An antibody against this site on the HIT family protein of Ligilactobacillus acidipiscis faced a mixed chemical problem. It had to cover aromatic and aliphatic side chains on strands and a helix while accommodating a lysine, amides and backbone groups in the adjoining loops. Burying nonpolar surface is generally favorable, whereas burying a polar group costs energy unless it finds a partner.

Target sequence: MCLFCQIIAHQIPSYKIWEGETTLIILDNAQDMNYHMLIMPKKHVTNIMACDQETLSHLIKVIQMISNHCIDHGFTGVNILNANGKAAGQLIQHLHFHLLARKNGWY

Starting antibody Fv: VH: QVQLVQSGAEVKKPGSSVKVSCKASGGSFSKYFFSWVRQAPGQGLEWMGSINPANGKTNYAQKFQGRVTITADESTSTAYMELSSLRSEDTAVYYCARLDGRYMDHWGQGTLVTVSS VL: DIQMTQSPSSVSASVGDRVTITCRASQGIGFTLNWYQQKPGKAPKLLIYAVIFLQSGVPSRFSGSGSGTDFTLTISSLQPEDFATYYCQQAGGGYTFGQGTKVEIK

Folding the sequences together gives this model.
């Protein structure tokens, strides 16, 4: 139904970075300047307020794992961003985290 | 374990067609895209096209548009590539490869197609 | 279609050497760049996807870097089993391969 559910159901292509039993990481290639990944639960959960604690705990473990991988491969920092609700700029109503890997400078 | 097993070598005359099969096992067939890549003797890899077996949607390299047809049969977990109007420069090893997203993580053993008069 | 140009076409190096292969795209592809290894008579094997991620079972002496149009595969200490031809492959629009770089042990 939503864009991410269509990706998870293999109805549309994505650049898959990592896939676990309950979690998917894809490359977001919209910006050439930053290594940008999206981390999401496979089940449709609208936002962080609607997500059960077990799923959230697993998502944070996955985010830590991929962040460590970025640092091990020459990035010097990561931003982790999550928007919840239209007022906060959430465009796709499926819980997801943006990870932006940075080199050189304070980002 | 994921395996991609292709049909055997073929010898074809110019102007004819060839259809190569690629049977996937060890995973869910419709969860992955499949690509066909060829390699002429002593040359590099050349992507021909890909298919999503879940919906039959294809994407072809411009060079092969109009000559290649890629299909998939979900019931047999098999992808097919048909190349028509064969010429001697189509002599190559033809590989199928599974796309895990946008990279080819498993490859078939290759099928030699020889086009000779 | 996006053109991919590798350099060098071949390299002759000794065991233990650092080997660097470059790949240039005709237009920006962000980070949608993969690397494959092919040994004579064998199908290609995925080494690196999305510029930096090593496929399972690939030794840590292989690494990738770059973005946009310019990408590099590095073998930090060449081993005898690393003689092969290496291909970059863009996945930003289609799946175009570079022409290959043959790595030979001197």
């Amino acid at each position: 139904m939503c864009l991410f559910c269509q990706i998870i159901a293999h109805q549309i292509p994505s650049y898959k970075i990592w896939e676990g039993e309950t979690t998917l990481i894809i490359l977001d290639n919209a910006q050439d300047m930053n290594y940008h990944m999206l981390i999401m639960p496979k089940k449709h959960v609208t936002n962080i307020m609607a997500c059960d604690q077990e799923t959230l705990s697993h998502l944070i473990k996955v985010i830590q794992m991929i962040s460590n991988h970025c640092i091990d491969h020459g990035f010097t920092g990561v931003n982790i961003l999550n928007a919840n609700g239209k007022a906060a700029g959430q465009l796709i109503q499926h819980l997801h985290f943006h990870l932006l890997a940075r080199k050189n400078g304070w980002y | 374990q994921v395996q991609l097993v292709q049909s055997g070598a073929e010898v074809k005359k110019p102007g004819s067609s060839v259809k190569v099969s690629c049977k996937a096992s060890g995973g869910s067939f419709s969860k992955y895209f499949f690509s066909w890549v060829r390699q002429a003797p002593g040359q590099g890899l050349e992507w021909m096209g890909s298919i999503n077996p879940a919906n039959g949607k294809t994407n072809y390299a411009q060079k092969f548009q109009g000559r290649v047809t890629i299909t998939a049969d979900e019931s047999t977990s098999t992808a097919y590539m048909e190349l028509s109007s064969l010429r001697s420069e189509d002599t190559a090893v033809y590989y199928c490869a599974r796309l895990d997203g946008r990279y080819m993580d498993h490859w078939g053993q290759g099928t030699l197609v020889t086009v000779s008069s | 279609d996006i053109q991919m140009t590798q350099s060098p076409s071949s390299v002759s190096a000794s065991v233990g050497d650092r080997v660097t292969i470059t790949c240039r795209a005709s237009q920006g592809i962000g980070f949608t760049l993969n690397w494959y290894q092919q040994k004579p008579g064998k199908a290609p094997k995925l080494l690196i996807y999305a510029v930096i991620f090593l496929q399972s079972g690939v030794p840590s002496r292989f690494s990738g870097s770059g973005s946009g149009t310019d990408f590099t595969l590095t073998i930090s200490s060449l081993q005898p089993e690393d003689f092969a031809t290496y291909y970059c492959q863009q996945a930003g629009g289609g799946y175009t391969f570079g022409q290959g770089t043959k790595v030979e042990i001197k």

All structures and outcomes here came from comparing computed complexes, not from measurement. Residues are numbered sequentially along each chain. Each trial altered the working design, meaning the best so far, and because changes came in groups, their individual effects could only be inferred.

## Trial 1: CDR-H3 and CDR-L1

On this prediction, changing heavy-chain Arg102 to Leu, heavy-chain Tyr103 to Gln and light-chain Thr32 to Ile weakened binding. All three replacements still lay against target Tyr15, and Gln103 kept the hydrogen bond to the backbone of target Lys16. The contacts did not explain the loss, and the starting design was retained.

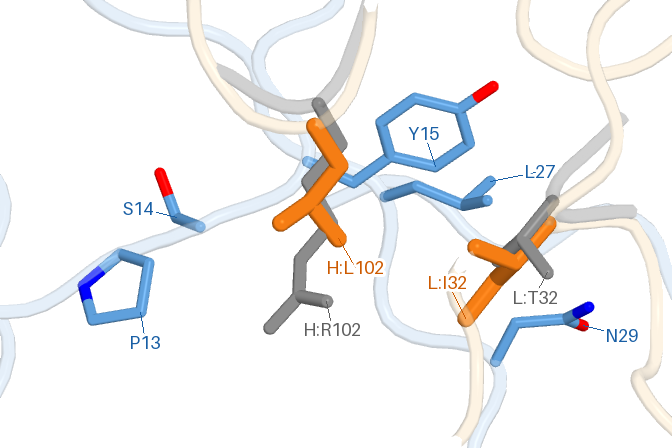
Light-chain Thr32 to Ile and heavy-chain Arg102 to Leu, with old side chains gray, new ones orange and target residues, including Ser14, Tyr15 and Asn29, blue. Dashes in these pictures mark polar contacts in a single prediction; the text counts only contacts that most of the models share.

## Trial 2: CDR-L2

With light-chain Ala50 to Ser and Ile52 to Tyr, predicted affinity was far lower than the working design's. Ala50 had rested against target Tyr15, its backbone hydrogen-bonded to target Tyr15 and Tyr35, while Ile52 had met target Tyr35 and His73. Added hydroxyls may have fitted poorly there, but the variant could not be placed reliably and was discarded.

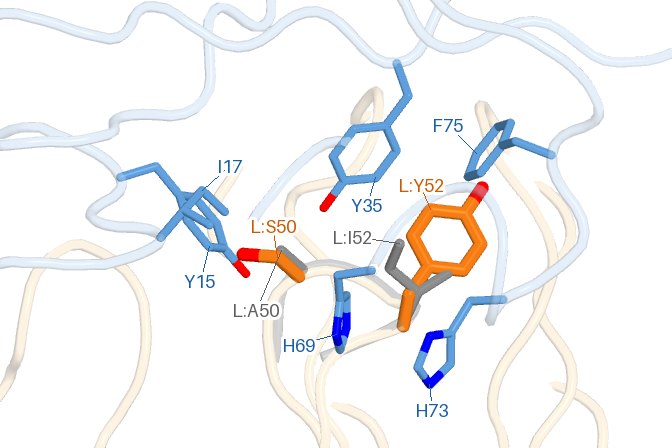
Light-chain Ile52 to Tyr and Ala50 to Ser, overlaid on the earlier pose near target Tyr15, Tyr35 and His73.

## Trial 3: CDR-H3, CDR-L1 and CDR-L2

The computed affinity conferred by heavy-chain Arg102 to Ile, with light-chain Thr32 to Ile and Ile52 to Phe, trailed the working design's by a wide margin. The first two positions had touched target Tyr15, and the third target Tyr35 and His73. No dependable complex emerged, so extra hydrophobicity apparently did not ensure a fit.

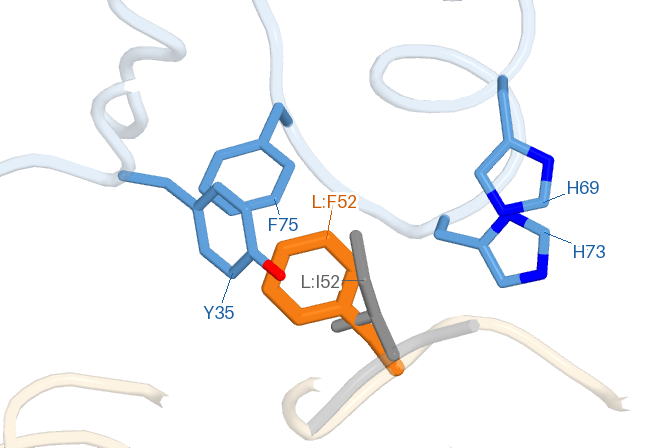
Light-chain Ile52 to Phe, overlaid on the earlier pose near target Tyr35, His73 and Phe75.

## Trial 4: CDR-L1

According to the prediction, light-chain Gly30 to Ser and Asn34 to Gly made the antibody much worse at holding the target. Gly30 had only grazed target Asn29, but light-chain Asn34 had hydrogen-bonded to target Tyr15. Removing that amide plausibly hurt, although the new arrangement was uncertain.

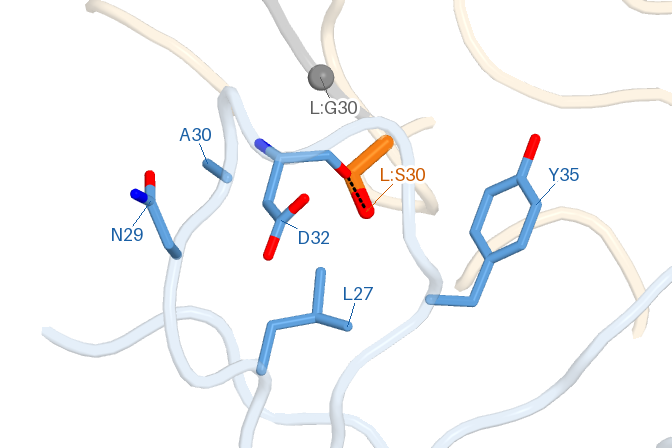
Light-chain Gly30 to Ser near target Asn29, Ala30 and Asp32.

## Trial 5: CDR-H1 and CDR-L1

Heavy-chain Lys31 to Asn, with light-chain Phe31 to Leu and Thr32 to Ala, was a predicted step back from the working design. Leu31 still touched target Leu27 and Tyr35 but no longer target Asn34, and Ala32 kept target Tyr15 but lost Asn29. Hydrogen bonds from the antibody backbone to target His10, Asn29 and Tyr35 also disappeared, suggesting that the smaller side chains seated the loops less well.

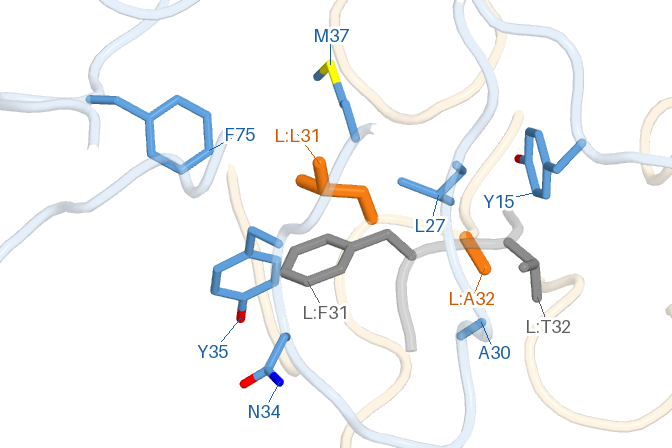
Light-chain Phe31 to Leu and Thr32 to Ala near target Tyr15, Leu27, Asn34 and Tyr35.

## Trial 6: CDR-H2 and CDR-L2

Heavy-chain Asn52 to Tyr and light-chain Phe53 to Val appeared to compromise modelled binding severely. The Phe53 ring had spanned target Ile17, Tyr35 and Met37 on the strands and the helical Ile66 and His69. Valine reached only Ile17, and the antibody shifted. Tyr52 gained contact with target Gln11, probably too little to offset uncovering that largely nonpolar patch.

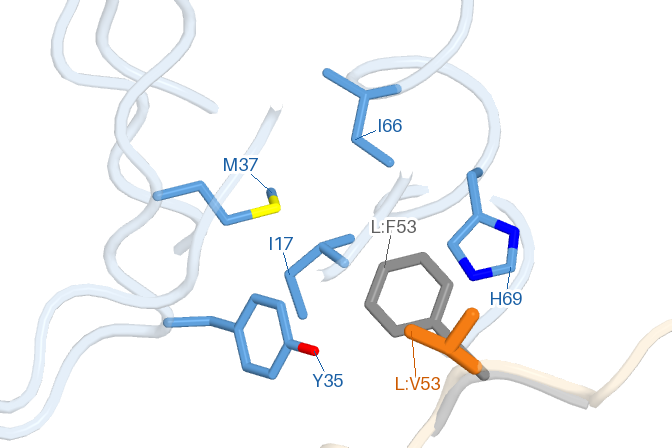
Light-chain Phe53 to Val near target Ile17, Tyr35, Met37, Ile66 and His69.

## Trial 7: CDR-H1 and CDR-L1

Heavy-chain Ser30 to Tyr and light-chain Phe31 to Leu were predicted to make binding much weaker. Ser30 had merely brushed target His10, whereas Phe31 had covered target Leu27, Asn34 and Tyr35. The new contacts could not be trusted, but a second setback involving leucine suggested that this surface preferred a ring.

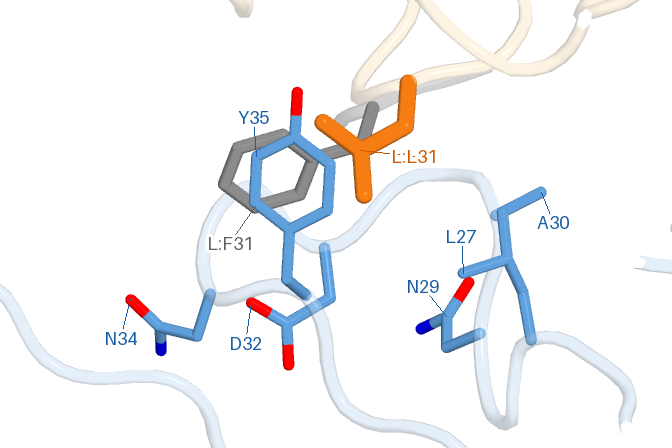
Light-chain Phe31 to Leu near target Leu27, Asn34 and Tyr35.

## Trial 8: CDR-H3 and CDR-L1

For heavy-chain Arg102 to Ala with light-chain Gly30 to Thr, expected affinity was far below the working design's. Arg102 had lain along target Ser14 and Tyr15, a span alanine could hardly cover, and threonine may have crowded the loop beside target Asn29. No reliable structure supported either reading, and the starting sequence remained the working design.

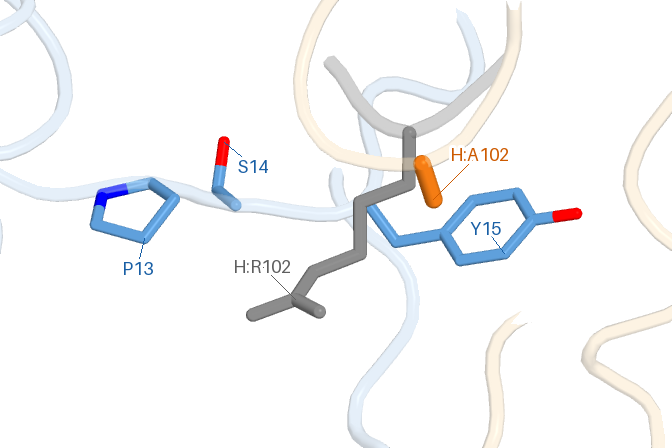
Heavy-chain Arg102 to Ala near target Pro13, Ser14 and Tyr15.

## Trial 9: CDR-H3 and CDR-L3

The predicted affinity conferred by heavy-chain Arg102 to Lys and light-chain Gly92 to Tyr exceeded that of the working design. Lysine preserved the positive charge and the contacts with target Ser14 and Tyr15, and its flexible chain also reached Pro13. Tyr92 met target Gln31 where glycine had made no lasting contact, and the backbone of light-chain Gly28 hydrogen-bonded to the same residue. These gains apparently outweighed lost packing and hydrogen bonds at target Asn29. Both changes were carried forward.

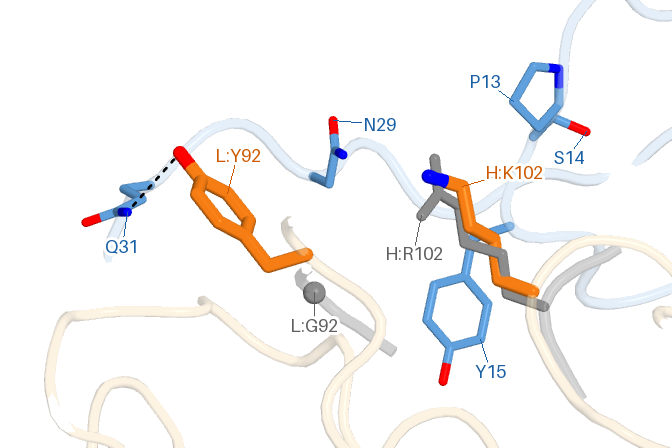
Heavy-chain Arg102 to Lys and light-chain Gly92 to Tyr near target Pro13, Tyr15 and Gln31.

## Trial 10: CDR-H3, framework and CDR-L3

Heavy-chain Asp100 to Tyr, with light-chain Tyr49 to Trp and Tyr92 to Phe, left the antibody's predicted hold much poorer. The light-chain replacements preserved their contacts with target Ile17 and Gln31. Tyr100 touched target Lys16 and hydrogen-bonded to target Glu19, but being neutral it gave up aspartate's salt bridge with Lys16, the likeliest cause of the decline.

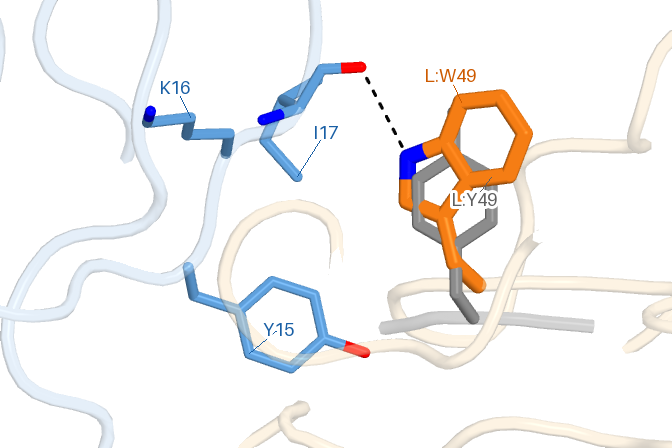
Light-chain Tyr49 to Trp near target Tyr15, Lys16 and Ile17.

## Trial 11: CDR-H3 and CDR-L1

Heavy-chain Asp100 to Gln and Gly101 to His, with light-chain Ile29 to Leu, amounted to a computed regression from the working design. His101 added packing against target Pro13 and Ser14 and a hydrogen bond to the latter's backbone, while Leu29 stayed peripheral. Gln100, however, offered target Lys16 only a neutral hydrogen bond, again suggesting that the charge mattered.

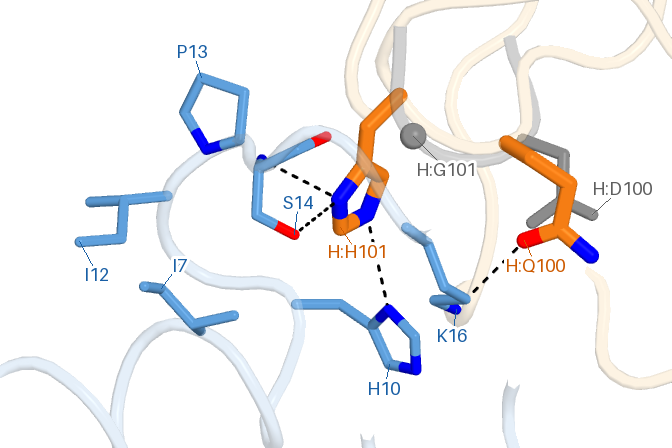
Heavy-chain Gly101 to His and Asp100 to Gln near target Pro13, Ser14 and Lys16.

## Trial 12: CDR-H2, CDR-L1 and CDR-L2

Heavy-chain Ala54 to Ser, with light-chain Phe31 to Tyr and Ile52 to Trp, appeared to boost predicted binding. In the working design, Ile52 had touched target Tyr35 and Phe75. The broad indole kept both and extended to the target's helical His69, Cys70 and His73. Tyr31 preserved the ring's packing and added a hydrogen bond to the backbone of target Met33. Ser54 scarcely met the target, so the light-chain changes probably supplied the gain. All three entered the working design.

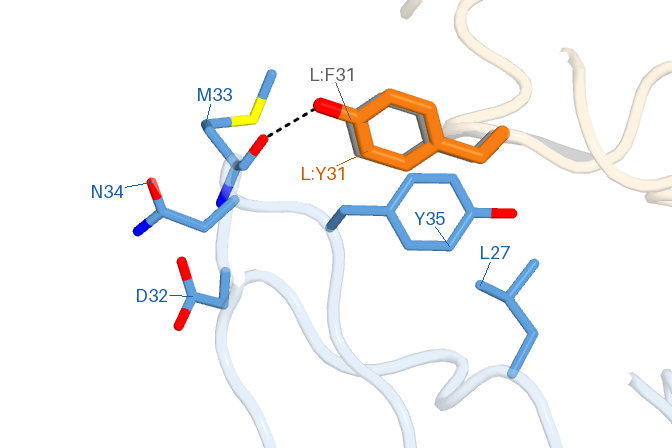
Light-chain Phe31 to Tyr near target Leu27, Met33, Asn34 and Tyr35.

## Trial 13: CDR-L1, framework and CDR-L2

On this prediction, light-chain Thr32 to Leu, Tyr49 to Val and Trp52 to Gln greatly weakened binding. Thr32 had adjoined target Tyr15, and Tyr49 had both covered target Ile17 and hydrogen-bonded to its backbone. Valine's side chain could not make that bond, and glutamine lacked the indole's broad face. Both were plausible costs, though the variant's position was unresolved.

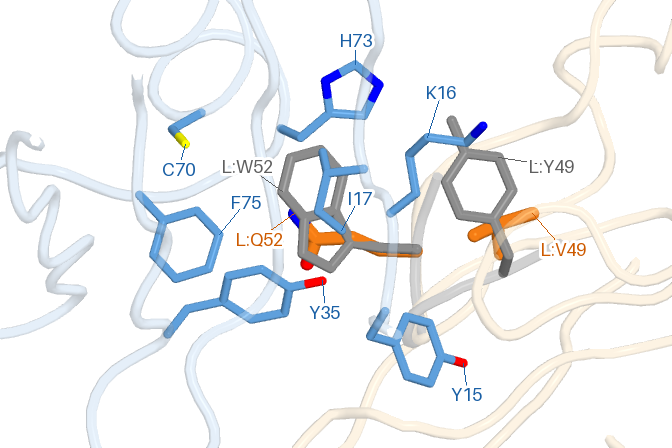
Light-chain Trp52 to Gln and Tyr49 to Val, overlaid on the earlier pose near target Ile17, Tyr35 and His73.

## Trial 14: CDR-H2, CDR-H3 and framework

With heavy-chain Asn52 to Lys and Asp100 to Thr, plus light-chain Tyr49 to Asp, modelled affinity was far lower than the working design's. The original residues had respectively bonded to the backbone of target His10 and Gln11, paired with target Lys16 and covered target Ile17. No credible complex was obtained, but losing a salt bridge and putting a charge beside isoleucine were both likely penalties.

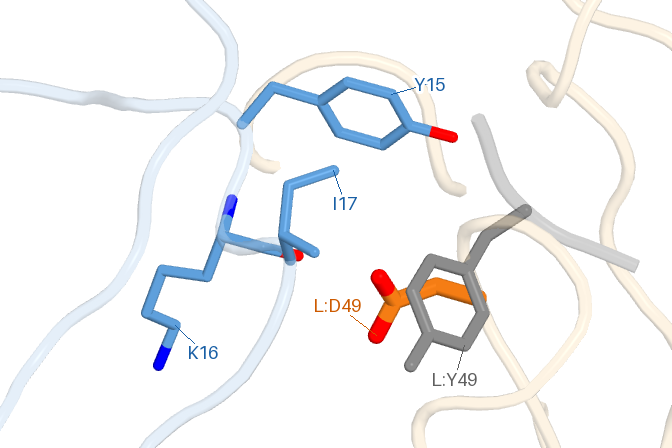
Light-chain Tyr49 to Asp near target Tyr15, Lys16 and Ile17.

## Trial 15: CDR-H1, CDR-H2 and CDR-L1

The computed affinity from heavy-chain Ser30 to Arg and Ser54 to Thr, with light-chain Thr32 to Ala, surpassed the working design's. Both heavy-chain positions still only skimmed target His10. Ala32 stayed against target Tyr15, and the backbone of light-chain Ile29 regained its hydrogen bond to target Asn29. Alanine may have let the loop settle, but that bond had vanished when the same change appeared in trial 5, so any benefit seemed to depend on its neighbors. All three changes were kept.

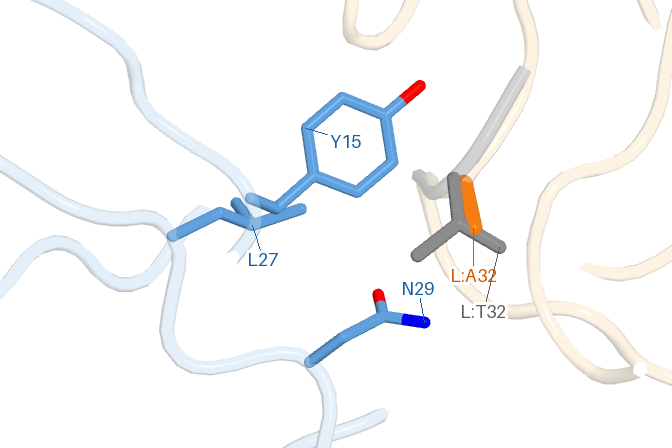
Light-chain Thr32 to Ala near target Tyr15, Leu27 and Asn29.

## Trial 16: CDR-H1 and CDR-L2

According to the prediction, heavy-chain Lys31 to Tyr, with light-chain Ala50 to Met and Trp52 to Val, sharply loosened the antibody's hold. Lys31 had engaged target His10. Methionine may have overfilled alanine's space beside target Tyr15, while valine probably fell short of the helix that tryptophan had reached. The modelled placement was too doubtful to confirm this.

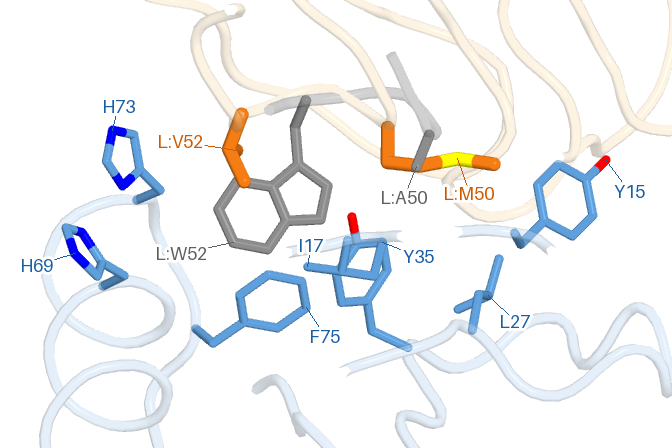
Light-chain Trp52 to Val and Ala50 to Met near target Tyr15, Tyr35 and His73.

## Trial 17: CDR-H1, CDR-H3 and CDR-L2

Heavy-chain Phe33 to Tyr and Tyr103 to Pro, with light-chain Trp52 to Phe, marked a large predicted regression from the working design. Proline gave up both the packing against target Tyr15 and the hydrogen bond to the backbone of target Lys16. The smaller Phe52 ring lost target His69 and Cys70. New contacts with target His10 and Gln11, including Tyr33 against His10, apparently could not compensate.

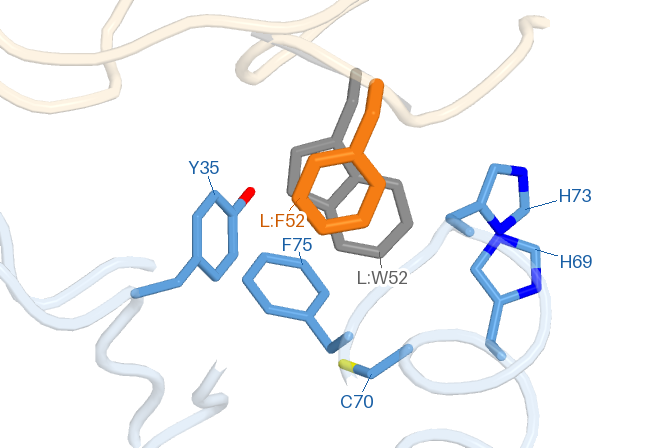
Light-chain Trp52 to Phe near target Tyr35, His69, Cys70 and His73.

## Trial 18: CDR-H3, CDR-L1 and CDR-L2

Heavy-chain Tyr103 to Leu, with light-chain Gly30 to Ser and Trp52 to Met, appeared to impair computed binding greatly. Leu103 still met target Tyr15 but lost the bond to the target's Lys16 backbone, and Met52 missed target His69 and Cys70. Ser30 made little contact while its neighbors lost backbone hydrogen bonds to target Asn29. Heavy-chain Asp100 also came near target Glu19, a possible repulsion. The changes were dropped.

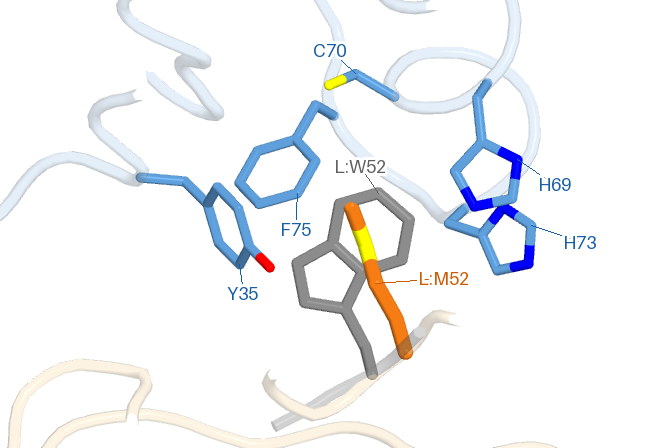
Light-chain Trp52 to Met near target Tyr35, His69, Cys70 and Phe75.

## The design and its site

The best design overall came from trial 15 and was predicted to bind far better than the start, with a confidently modelled interface. It carried heavy-chain Ser30 to Arg, Ala54 to Thr and Arg102 to Lys, and light-chain Phe31 to Tyr, Thr32 to Ala, Ile52 to Trp and Gly92 to Tyr.

Final sequence: VH: QVQLVQSGAEVKKPGSSVKVSCKASGGSFRKYFFSWVRQAPGQGLEWMGSINPTNGKTNYAQKFQGRVTITADESTSTAYMELSSLRSEDTAVYYCARLDGKYMDHWGQGTLVTVSS VL: DIQMTQSPSSVSASVGDRVTITCRASQGIGYALNWYQQKPGKAPKLLIYAVWFLQSGVPSRFSGSGSGTDFTLTISSLQPEDFATYYCQQAYGGYTFGQGTKVEIK

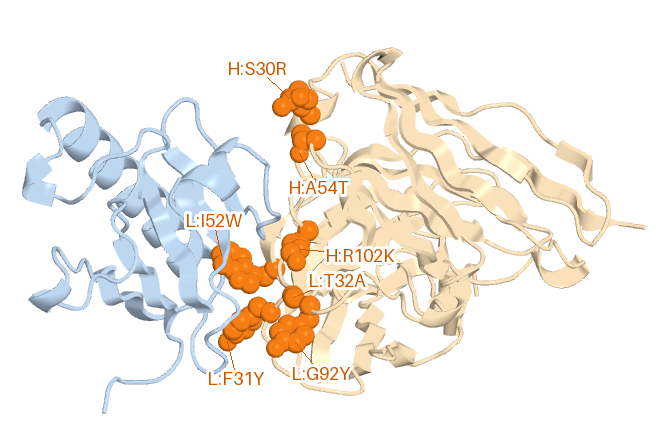
The final complex, with the target pale blue, the antibody pale orange and side chains that differ from the start as orange spheres.

The predictions favored large aromatic side chains around target Tyr35: light-chain Tyr31 toward target Leu27 and Asn34, light-chain Trp52 against the helix and target Phe75, and light-chain Phe53 between strands and helix. Light-chain Tyr49 gave target Ile17 both a ring and a backbone hydrogen bond.

Around target Tyr15, they favored small residues at light-chain 32 and 50, a hydrogen-bonding amide at light-chain 34, and a long, positively charged side chain at heavy-chain 102. Target Lys16 was best served by heavy-chain Asp100 at its charge and heavy-chain Tyr103 at its backbone, while heavy-chain Lys31 and Phe33 covered target His10 and Pro13. The contacts gained earlier with target Gln31 and Met33 did not persist in the final model and seemed less essential.

With the caution that no change was tested alone, the predictions argued against shrinking the interface aromatics, neutralizing heavy-chain Asp100, enlarging light-chain 32 or 50, or replacing light-chain Gly30.